# Editing a minibinder against a Francisella HxlR-like protein

The starting design is an 80-residue minibinder that lays its first helix across the target, an HxlR-like helix-turn-helix protein from Francisella.

Target: MSDTYKNVTNKHSEESCRPFREILSLVGDKWSIILISLLENKTKRFSELQRDVSEISQRILSLSLRNLERNGLVSRRVESTVPPSVYYSLTPLGETLLVYVKEIINWTRINYKEIKKSQELFDQKR

Starting design: EYDVDDFFEAVFYVLSDMGDDVLRRFGISSAEERAEAAEELSEAALEAHGGDLRALWETAYRLAESDPEAFLRIYYRRRR

The two are predicted to dock like this:
């Protein structure tokens, strides 16, 4: 009997879930998704991104951008000026991900009020 | 144009390109520790130059770029 559903299920789960779990760790940080959206058709300096999201700390912004760069979603370009001009932009791979990032952002905008209402009702039930 | 947040980012990448052995002598090893150190270095450098952003870039950053270990010795107060 080849009913090793555990083996088949585990194999299919691992093949489909491991890459997805890795991407979740990459984009599951709220700042990573926001940064990708802020770079749509734009090239920005670190200071410009900091101003766009005033609540992010310098440390978190730098770590998020370096993570995005490490994963090939964002490119960092340095021009040798005084001071050096450093710019961030999406890579072609990052541009492909932006499509789905925009869909998540749009879904949130449309449904946020309903989500908040559900939270309030849940919290009032005690 | 001359911006302290951009200075921080530039210092962060100087640290990120340094040899691990050098950074460990200053107590810096993880990415989080490098970001924390870059923040502290930026604050110390700005204070050392009286808030003068031109001096920050033309003196402190030039040192960081050319001799990162000396930059650390001068501005990094937590580890010697």
């Amino acid at each position: 009997m080849s009913d090793t559903y555990k083996n088949v299920t585990n194999k299919h789960s691992e093949e489909s879930c491991r890459p997805f779990r890795e991407i979740l760790s990459l984009v599951g940080d709220k700042w990573s998704i926001i940064l990708i959206s802020l770079l749509e058709n734009k090239t920005k300096r670190f200071s410009e991104l900091q101003r766009d999201v005033s609540e992010i700390s310098q440390r978190i912004l730098s770590l998020s951008l370096r993570n995005l760069e490490r994963n090939g979603l964002v490119s960092r370009r340095v021009e040798s000026t005084v001071p050096p001009s450093v710019y961030y932009s999406l890579t072609p791979l990052g541009e492909t991900l932006l499509v789905y990032v925009k869909e998540i952002i749009n879904w949130t905008r449309i449904n946020y009020k309903e989500i908040k209402k559900s939270q309030e009702l849940f919290d009032q039930k005690r | 144009e001359y911006d302290v947040d951009d200075f921080f980012e530039a210092v962060f990448y100087v640290l990120s390109d340094m040899g691990d052995d050098v950074l460990r002598r200053f107590g810096i090893s993880s990415a989080e520790e490098r970001a924390e150190a870059a923040e502290e270095l930026s604050e110390a450098a700005l204070e050392a130059h009286g808030g003068d952003l031109r001096a920050l870039w033309e003196t402190a950053y030039r040192l960081a770029e050319s001799d990162p270990e000396a930059f650390l010795r001068i501005y990094y107060r937590r580890r010697r």

Every structure and binding outcome here comes from computation, not measurement.

Helix 1 presents acidic and aromatic side chains to an arginine-rich surface. Helix 3 meets target Arg59 and Leu63, and helix 4 rests on target loop residues Pro83 and Pro84. All edits are to the binder, and each design is compared with its parent sequence, the best so far.

## Helix 1 and the target's proline loop

Q: Asp6 forms a salt bridge with target Arg45 and hydrogen-bonds to Ser47, while binder Trp57 covers the target prolines. What do aspartate 6 to leucine and tryptophan 57 to lysine do?

A: Predicted affinity decreases sharply, and the binder cannot be placed reliably. Losing polar bonds, ring packing or both may be responsible.

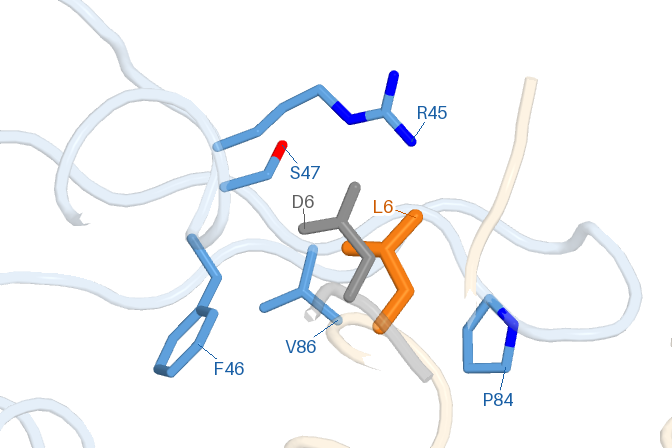
Aspartate 6 to leucine near target Arg45 and Ser47, with the old side chain gray, the new orange and target residues blue. Here and below, any dashes link polar atoms that lie close in one sampled model; some don't hold up in repeat predictions, and the text doesn't count them.

Q: Glu9 contacts target Phe46, Arg76 and Tyr88; Phe12 lies against target Ser62, Leu63 and Arg66. What about glutamate 9 to phenylalanine with phenylalanine 12 to methionine?

A: A large predicted loss follows, with no dependable arrangement. Removing an acid from these basic surroundings may contribute.

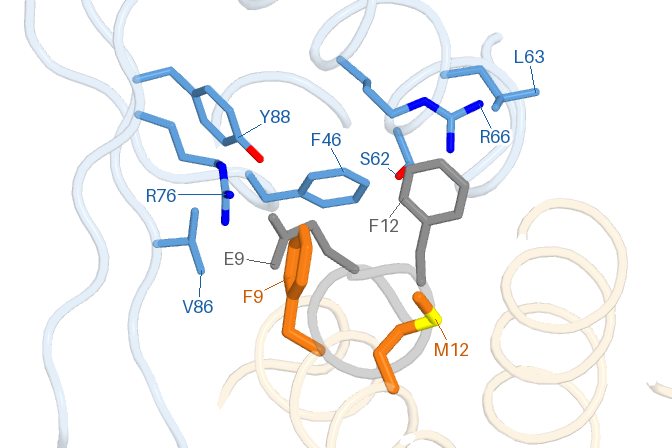
Glutamate 9 to phenylalanine and phenylalanine 12 to methionine, near target Phe46, Arg66 and Arg76.

Q: Tyr13 touches target Arg66 and Arg76 and hydrogen-bonds to Glu69; Glu36 grazes target Arg59. How do tyrosine 13 to glutamate and glutamate 36 to isoleucine fare?

A: The pair is predicted to be neutral and is not kept. Glu13 forms salt bridges with target Arg66 and Arg76, and Ile36 meets target Arg59, perhaps just offsetting the lost tyrosine contacts.

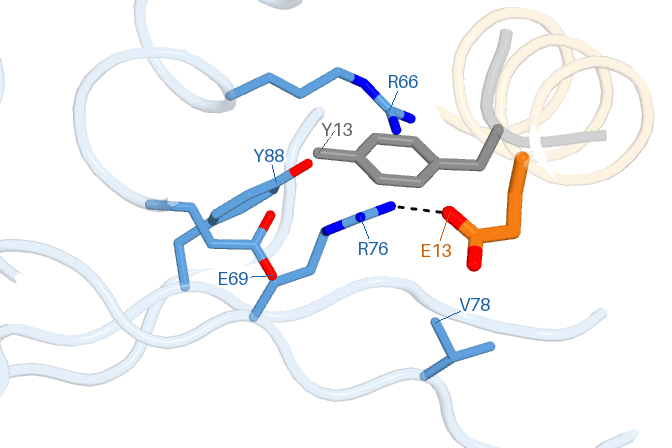
Tyrosine 13 to glutamate, near target Arg66, Glu69 and Arg76.

Q: Glu9 pairs with target Arg76, and Trp57 spans the prolines. What follows from glutamate 9 to serine and tryptophan 57 to phenylalanine?

A: Predicted affinity decreases. Ser9 retains only target Phe46, and Phe57 only target Pro83, suggesting that lost charge or reach matters.

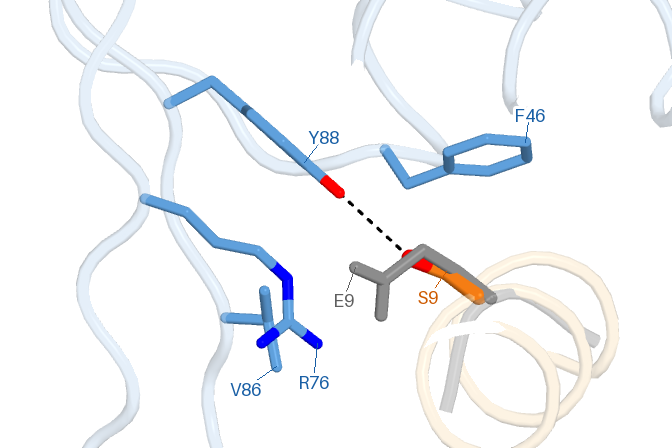
Glutamate 9 to serine, near target Phe46, Arg76 and Tyr88.

Q: Ala10 has no stable target contact, and Trp57 lies on the prolines. What about alanine 10 to leucine with tryptophan 57 to tyrosine?

A: This is a predicted gain, and both edits enter the parent sequence. Leu10 reaches target Pro84, Ser85 and Val86, while Tyr57 preserves the proline contacts. Added nonpolar packing is a plausible cause, though neither edit is tested alone.

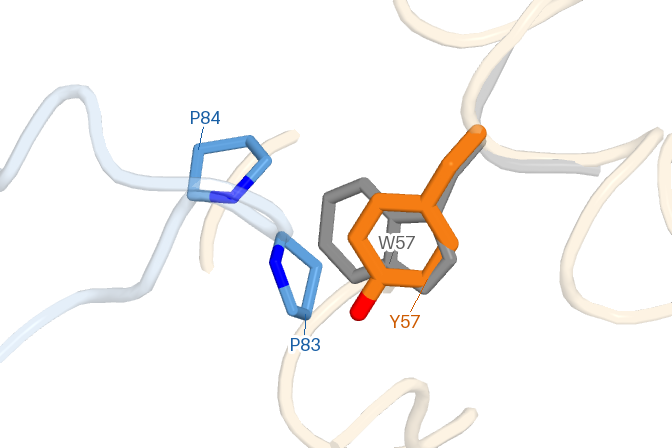
Tryptophan 57 to tyrosine, near target Pro83 and Pro84.

## Helices 1 and 3 against the target's helices

Q: Phe8 nestles among target Phe46, Gln58, Arg59 and Ser62; Glu32 brushes target Leu63. What do phenylalanine 8 to asparagine and glutamate 32 to phenylalanine do?

A: They are predicted to be very harmful. Asn8 holds only target Gln58, with a hydrogen bond, and Phe32 meets target Arg59. Neither seems to replace the broad packing of Phe8.

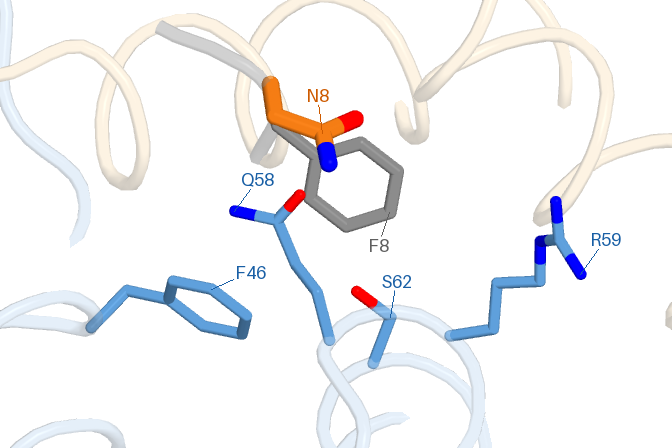
Phenylalanine 8 to asparagine, near target Phe46 and Gln58.

Q: Asp6 bonds to target Arg45 and Ser47; Ala35 sits against target Arg59 and Leu63. How about aspartate 6 to asparagine with alanine 35 to aspartate?

A: Predicted affinity decreases steeply, leaving the placement uncertain. Asparagine cannot form the salt bridge, and aspartate may suit alanine's snug site poorly.

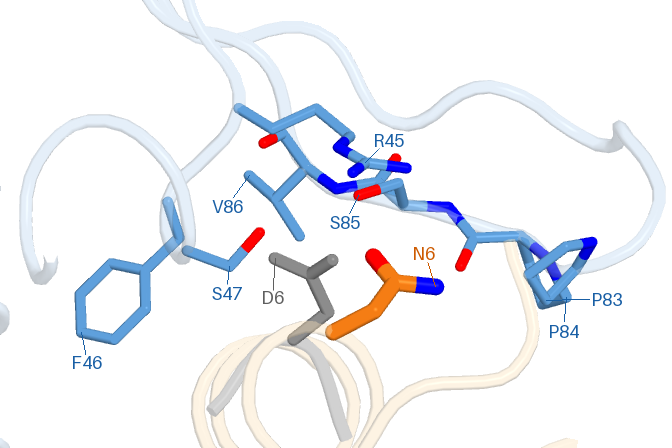
Aspartate 6 to asparagine, overlaid on the parent's pose, near target Arg45 and Ser47.

Q: Phe12 leans on target Arg66, and Tyr57 on the prolines. What comes of phenylalanine 12 to glutamine and tyrosine 57 to leucine?

A: The predicted loss is large. Gln12 hydrogen-bonds to target Ser62, and Leu57 touches only target Pro83. Flat rings probably cover one or both sites better.

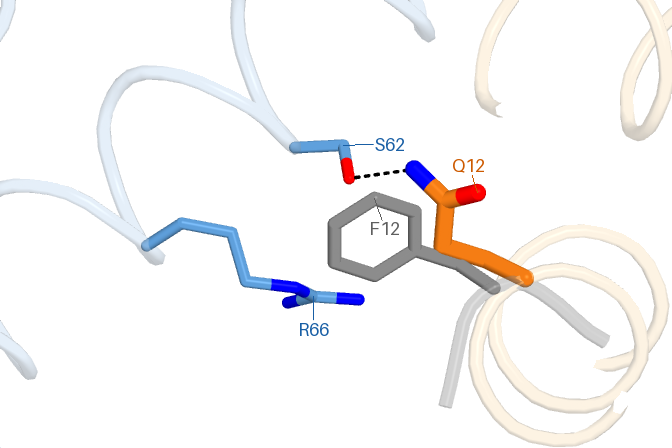
Phenylalanine 12 to glutamine, near target Ser62 and Arg66.

## The binder's opening loop and helix 1

Q: Asp3 touches target Ser47 and pairs with Arg51; Leu10 contacts target Pro84 through Val86. What about aspartate 3 to serine and leucine 10 to valine?

A: Together they are predicted to be deleterious. Ser3 loses the salt bridge, and Val10 only skims target Arg76 and Val86, apparently too short to pack well.

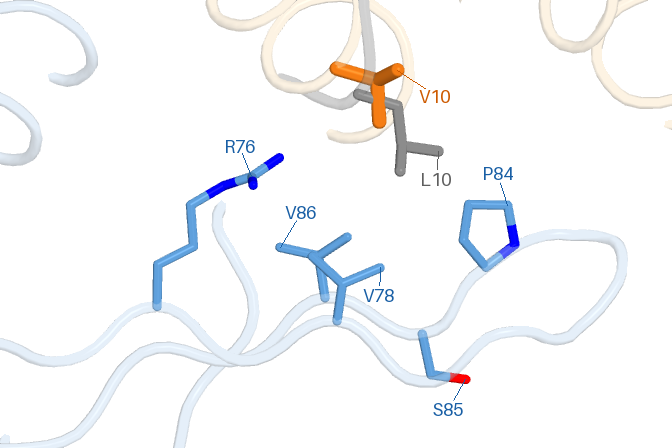
Leucine 10 to valine, near target Pro84, Ser85 and Val86.

Q: Asp6 engages target Arg45 and Ser47; Tyr13 meets target Glu69 and Arg76. How do aspartate 6 to tyrosine and tyrosine 13 to tryptophan fare?

A: Predicted affinity decreases greatly, and no trustworthy pose emerges. The larger rings may crowd the interface while removing polar bonds.

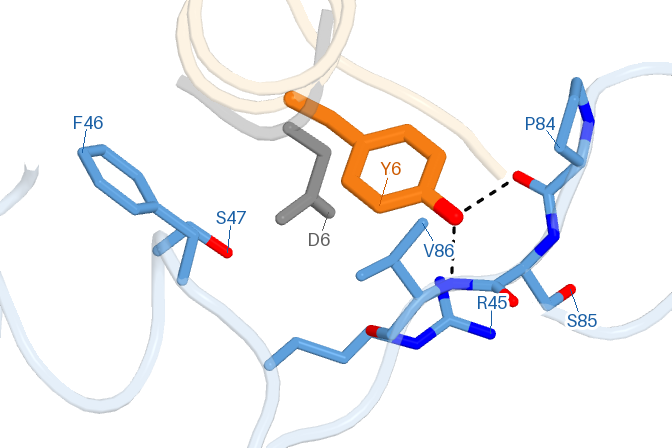
Aspartate 6 to tyrosine, near target Arg45 and Ser47.

Q: Asp3 pairs with target Arg51, and Phe8 fills the site beside target Phe46. What do aspartate 3 to asparagine and phenylalanine 8 to leucine do?

A: They bring a large predicted loss, without a reliable complex to inspect. The charge, the ring or both appear important.

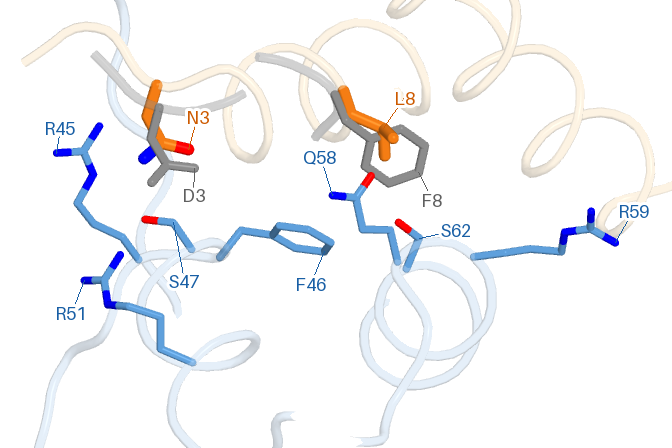
Aspartate 3 to asparagine and phenylalanine 8 to leucine, near target Arg51, Phe46 and Gln58.

Q: Glu1 grazes target Arg45 and Pro83; Asp6 bonds to target Arg45 and Ser47. What about glutamate 1 to methionine with aspartate 6 to leucine?

A: Predicted affinity decreases. Met1 brushes target Pro83, Leu6 settles against target Pro83 and Val86, and binder Asp3 loses its salt bridge. Nonpolar packing seems a poor substitute for this polar network.

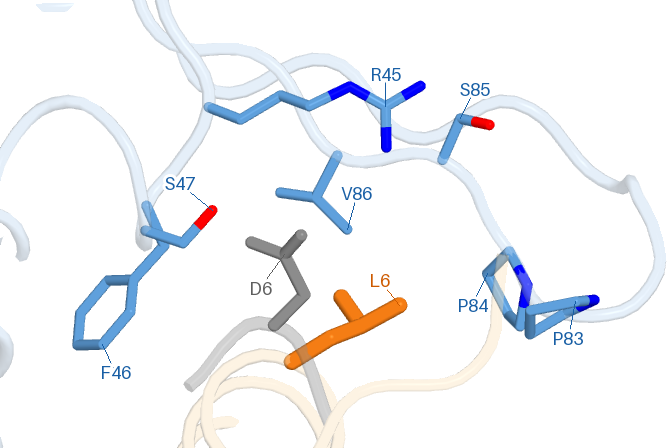
Aspartate 6 to leucine, near target Arg45, Pro83 and Val86.

Q: With Asp6 paired to target Arg45 and Phe12 against target Arg66, what follows from aspartate 6 to asparagine and phenylalanine 12 to leucine?

A: The combination is predicted to be highly deleterious, and its pose is unresolved. Lost charge may again matter, but so may the missing ring.

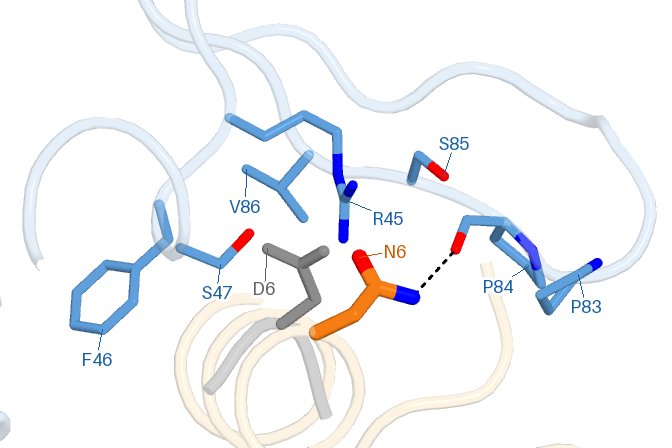
Aspartate 6 to asparagine, near target Arg45 and Ser47.

## Around target Arg59, Arg66 and Arg76

Q: Phe8 contacts target Phe46, Gln58, Arg59 and Ser62; Tyr13 contacts target Glu69 and Arg76. How about phenylalanine 8 to arginine with tyrosine 13 to leucine?

A: The result is a predicted loss. Arg8 keeps only target Gln58, while Leu13 lies against target Arg76 and Val86. Reduced packing at position 8 is a likely contributor.

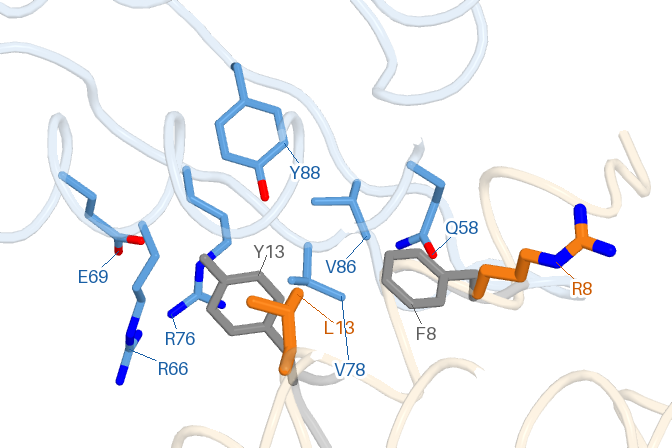
Phenylalanine 8 to arginine and tyrosine 13 to leucine, near target Gln58, Arg76 and Val86.

Q: Glu1 skims target Arg45 and Pro83; Glu39 forms a salt bridge with target Arg59. What do glutamate 1 to valine and glutamate 39 to lysine do?

A: They are predicted to be harmful. Val1 remains peripheral, while Lys39 puts a positive charge beside target Arg59, probably turning attraction into repulsion.

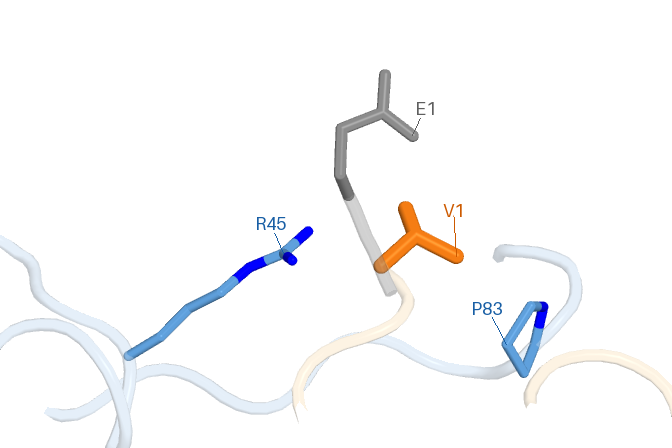
Glutamate 1 to valine, near target Arg45 and Pro83.

Q: Tyr13 meets target Glu69 and Arg76; Ser16 scarcely reaches target Arg66. How do tyrosine 13 to methionine and serine 16 to aspartate fare?

A: Predicted affinity increases, and both edits are kept. Met13 lies along target Arg76, Val78 and Val86, while binder Asp16 and Glu9 form salt bridges with target Arg66. Nonpolar packing, charge pairing or both could explain it.

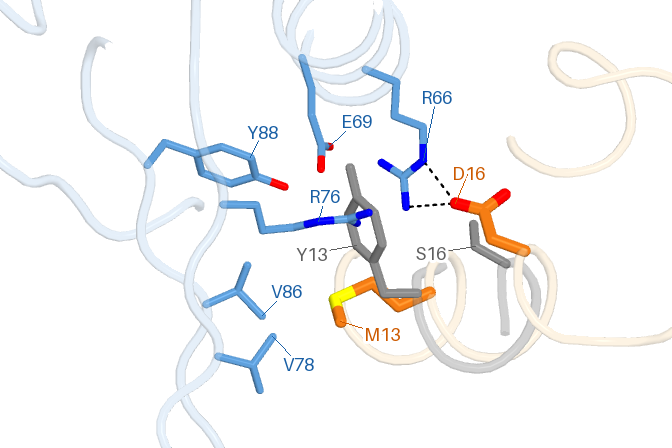
Tyrosine 13 to methionine and serine 16 to aspartate, near target Arg66, Val78 and Val86.

## The whole interface

The best design carries alanine 10 to leucine, tyrosine 13 to methionine, serine 16 to aspartate and tryptophan 57 to tyrosine, for a large predicted gain over the start and a confidently modelled interface.

Final design: EYDVDDFFELVFMVLDDMGDDVLRRFGISSAEERAEAAEELSEAALEAHGGDLRALYETAYRLAESDPEAFLRIYYRRRR

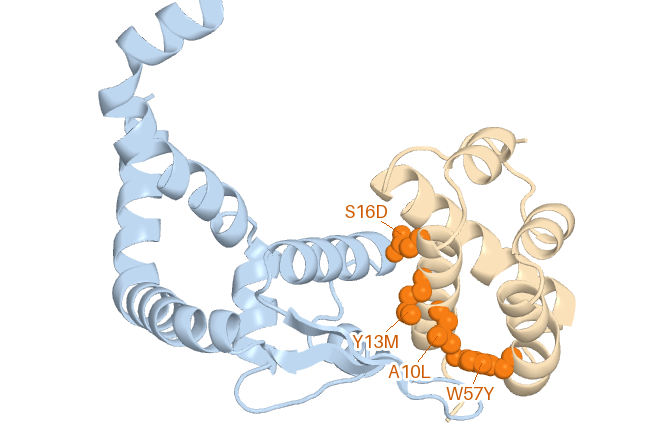
The final complex, with the target pale blue, the binder pale orange and changed side chains as orange spheres.

The predictions favor binder acids facing target arginines: Asp3 at Arg51, Asp6 at Arg45, Glu9 and Asp16 at Arg66, and Glu39 at Arg59. They also favor phenylalanine at binder positions 8 and 12, nonpolar side chains long enough to reach target Val86 at 10 and 13, and tyrosine at 57 against the proline loop.

Because the edits come in pairs, these individual preferences are inferences. The predictions argue against removing the acids at 3, 6 and 9, replacing the rings at 8 and 12, shortening Leu10, or placing a positive charge beside target Arg59.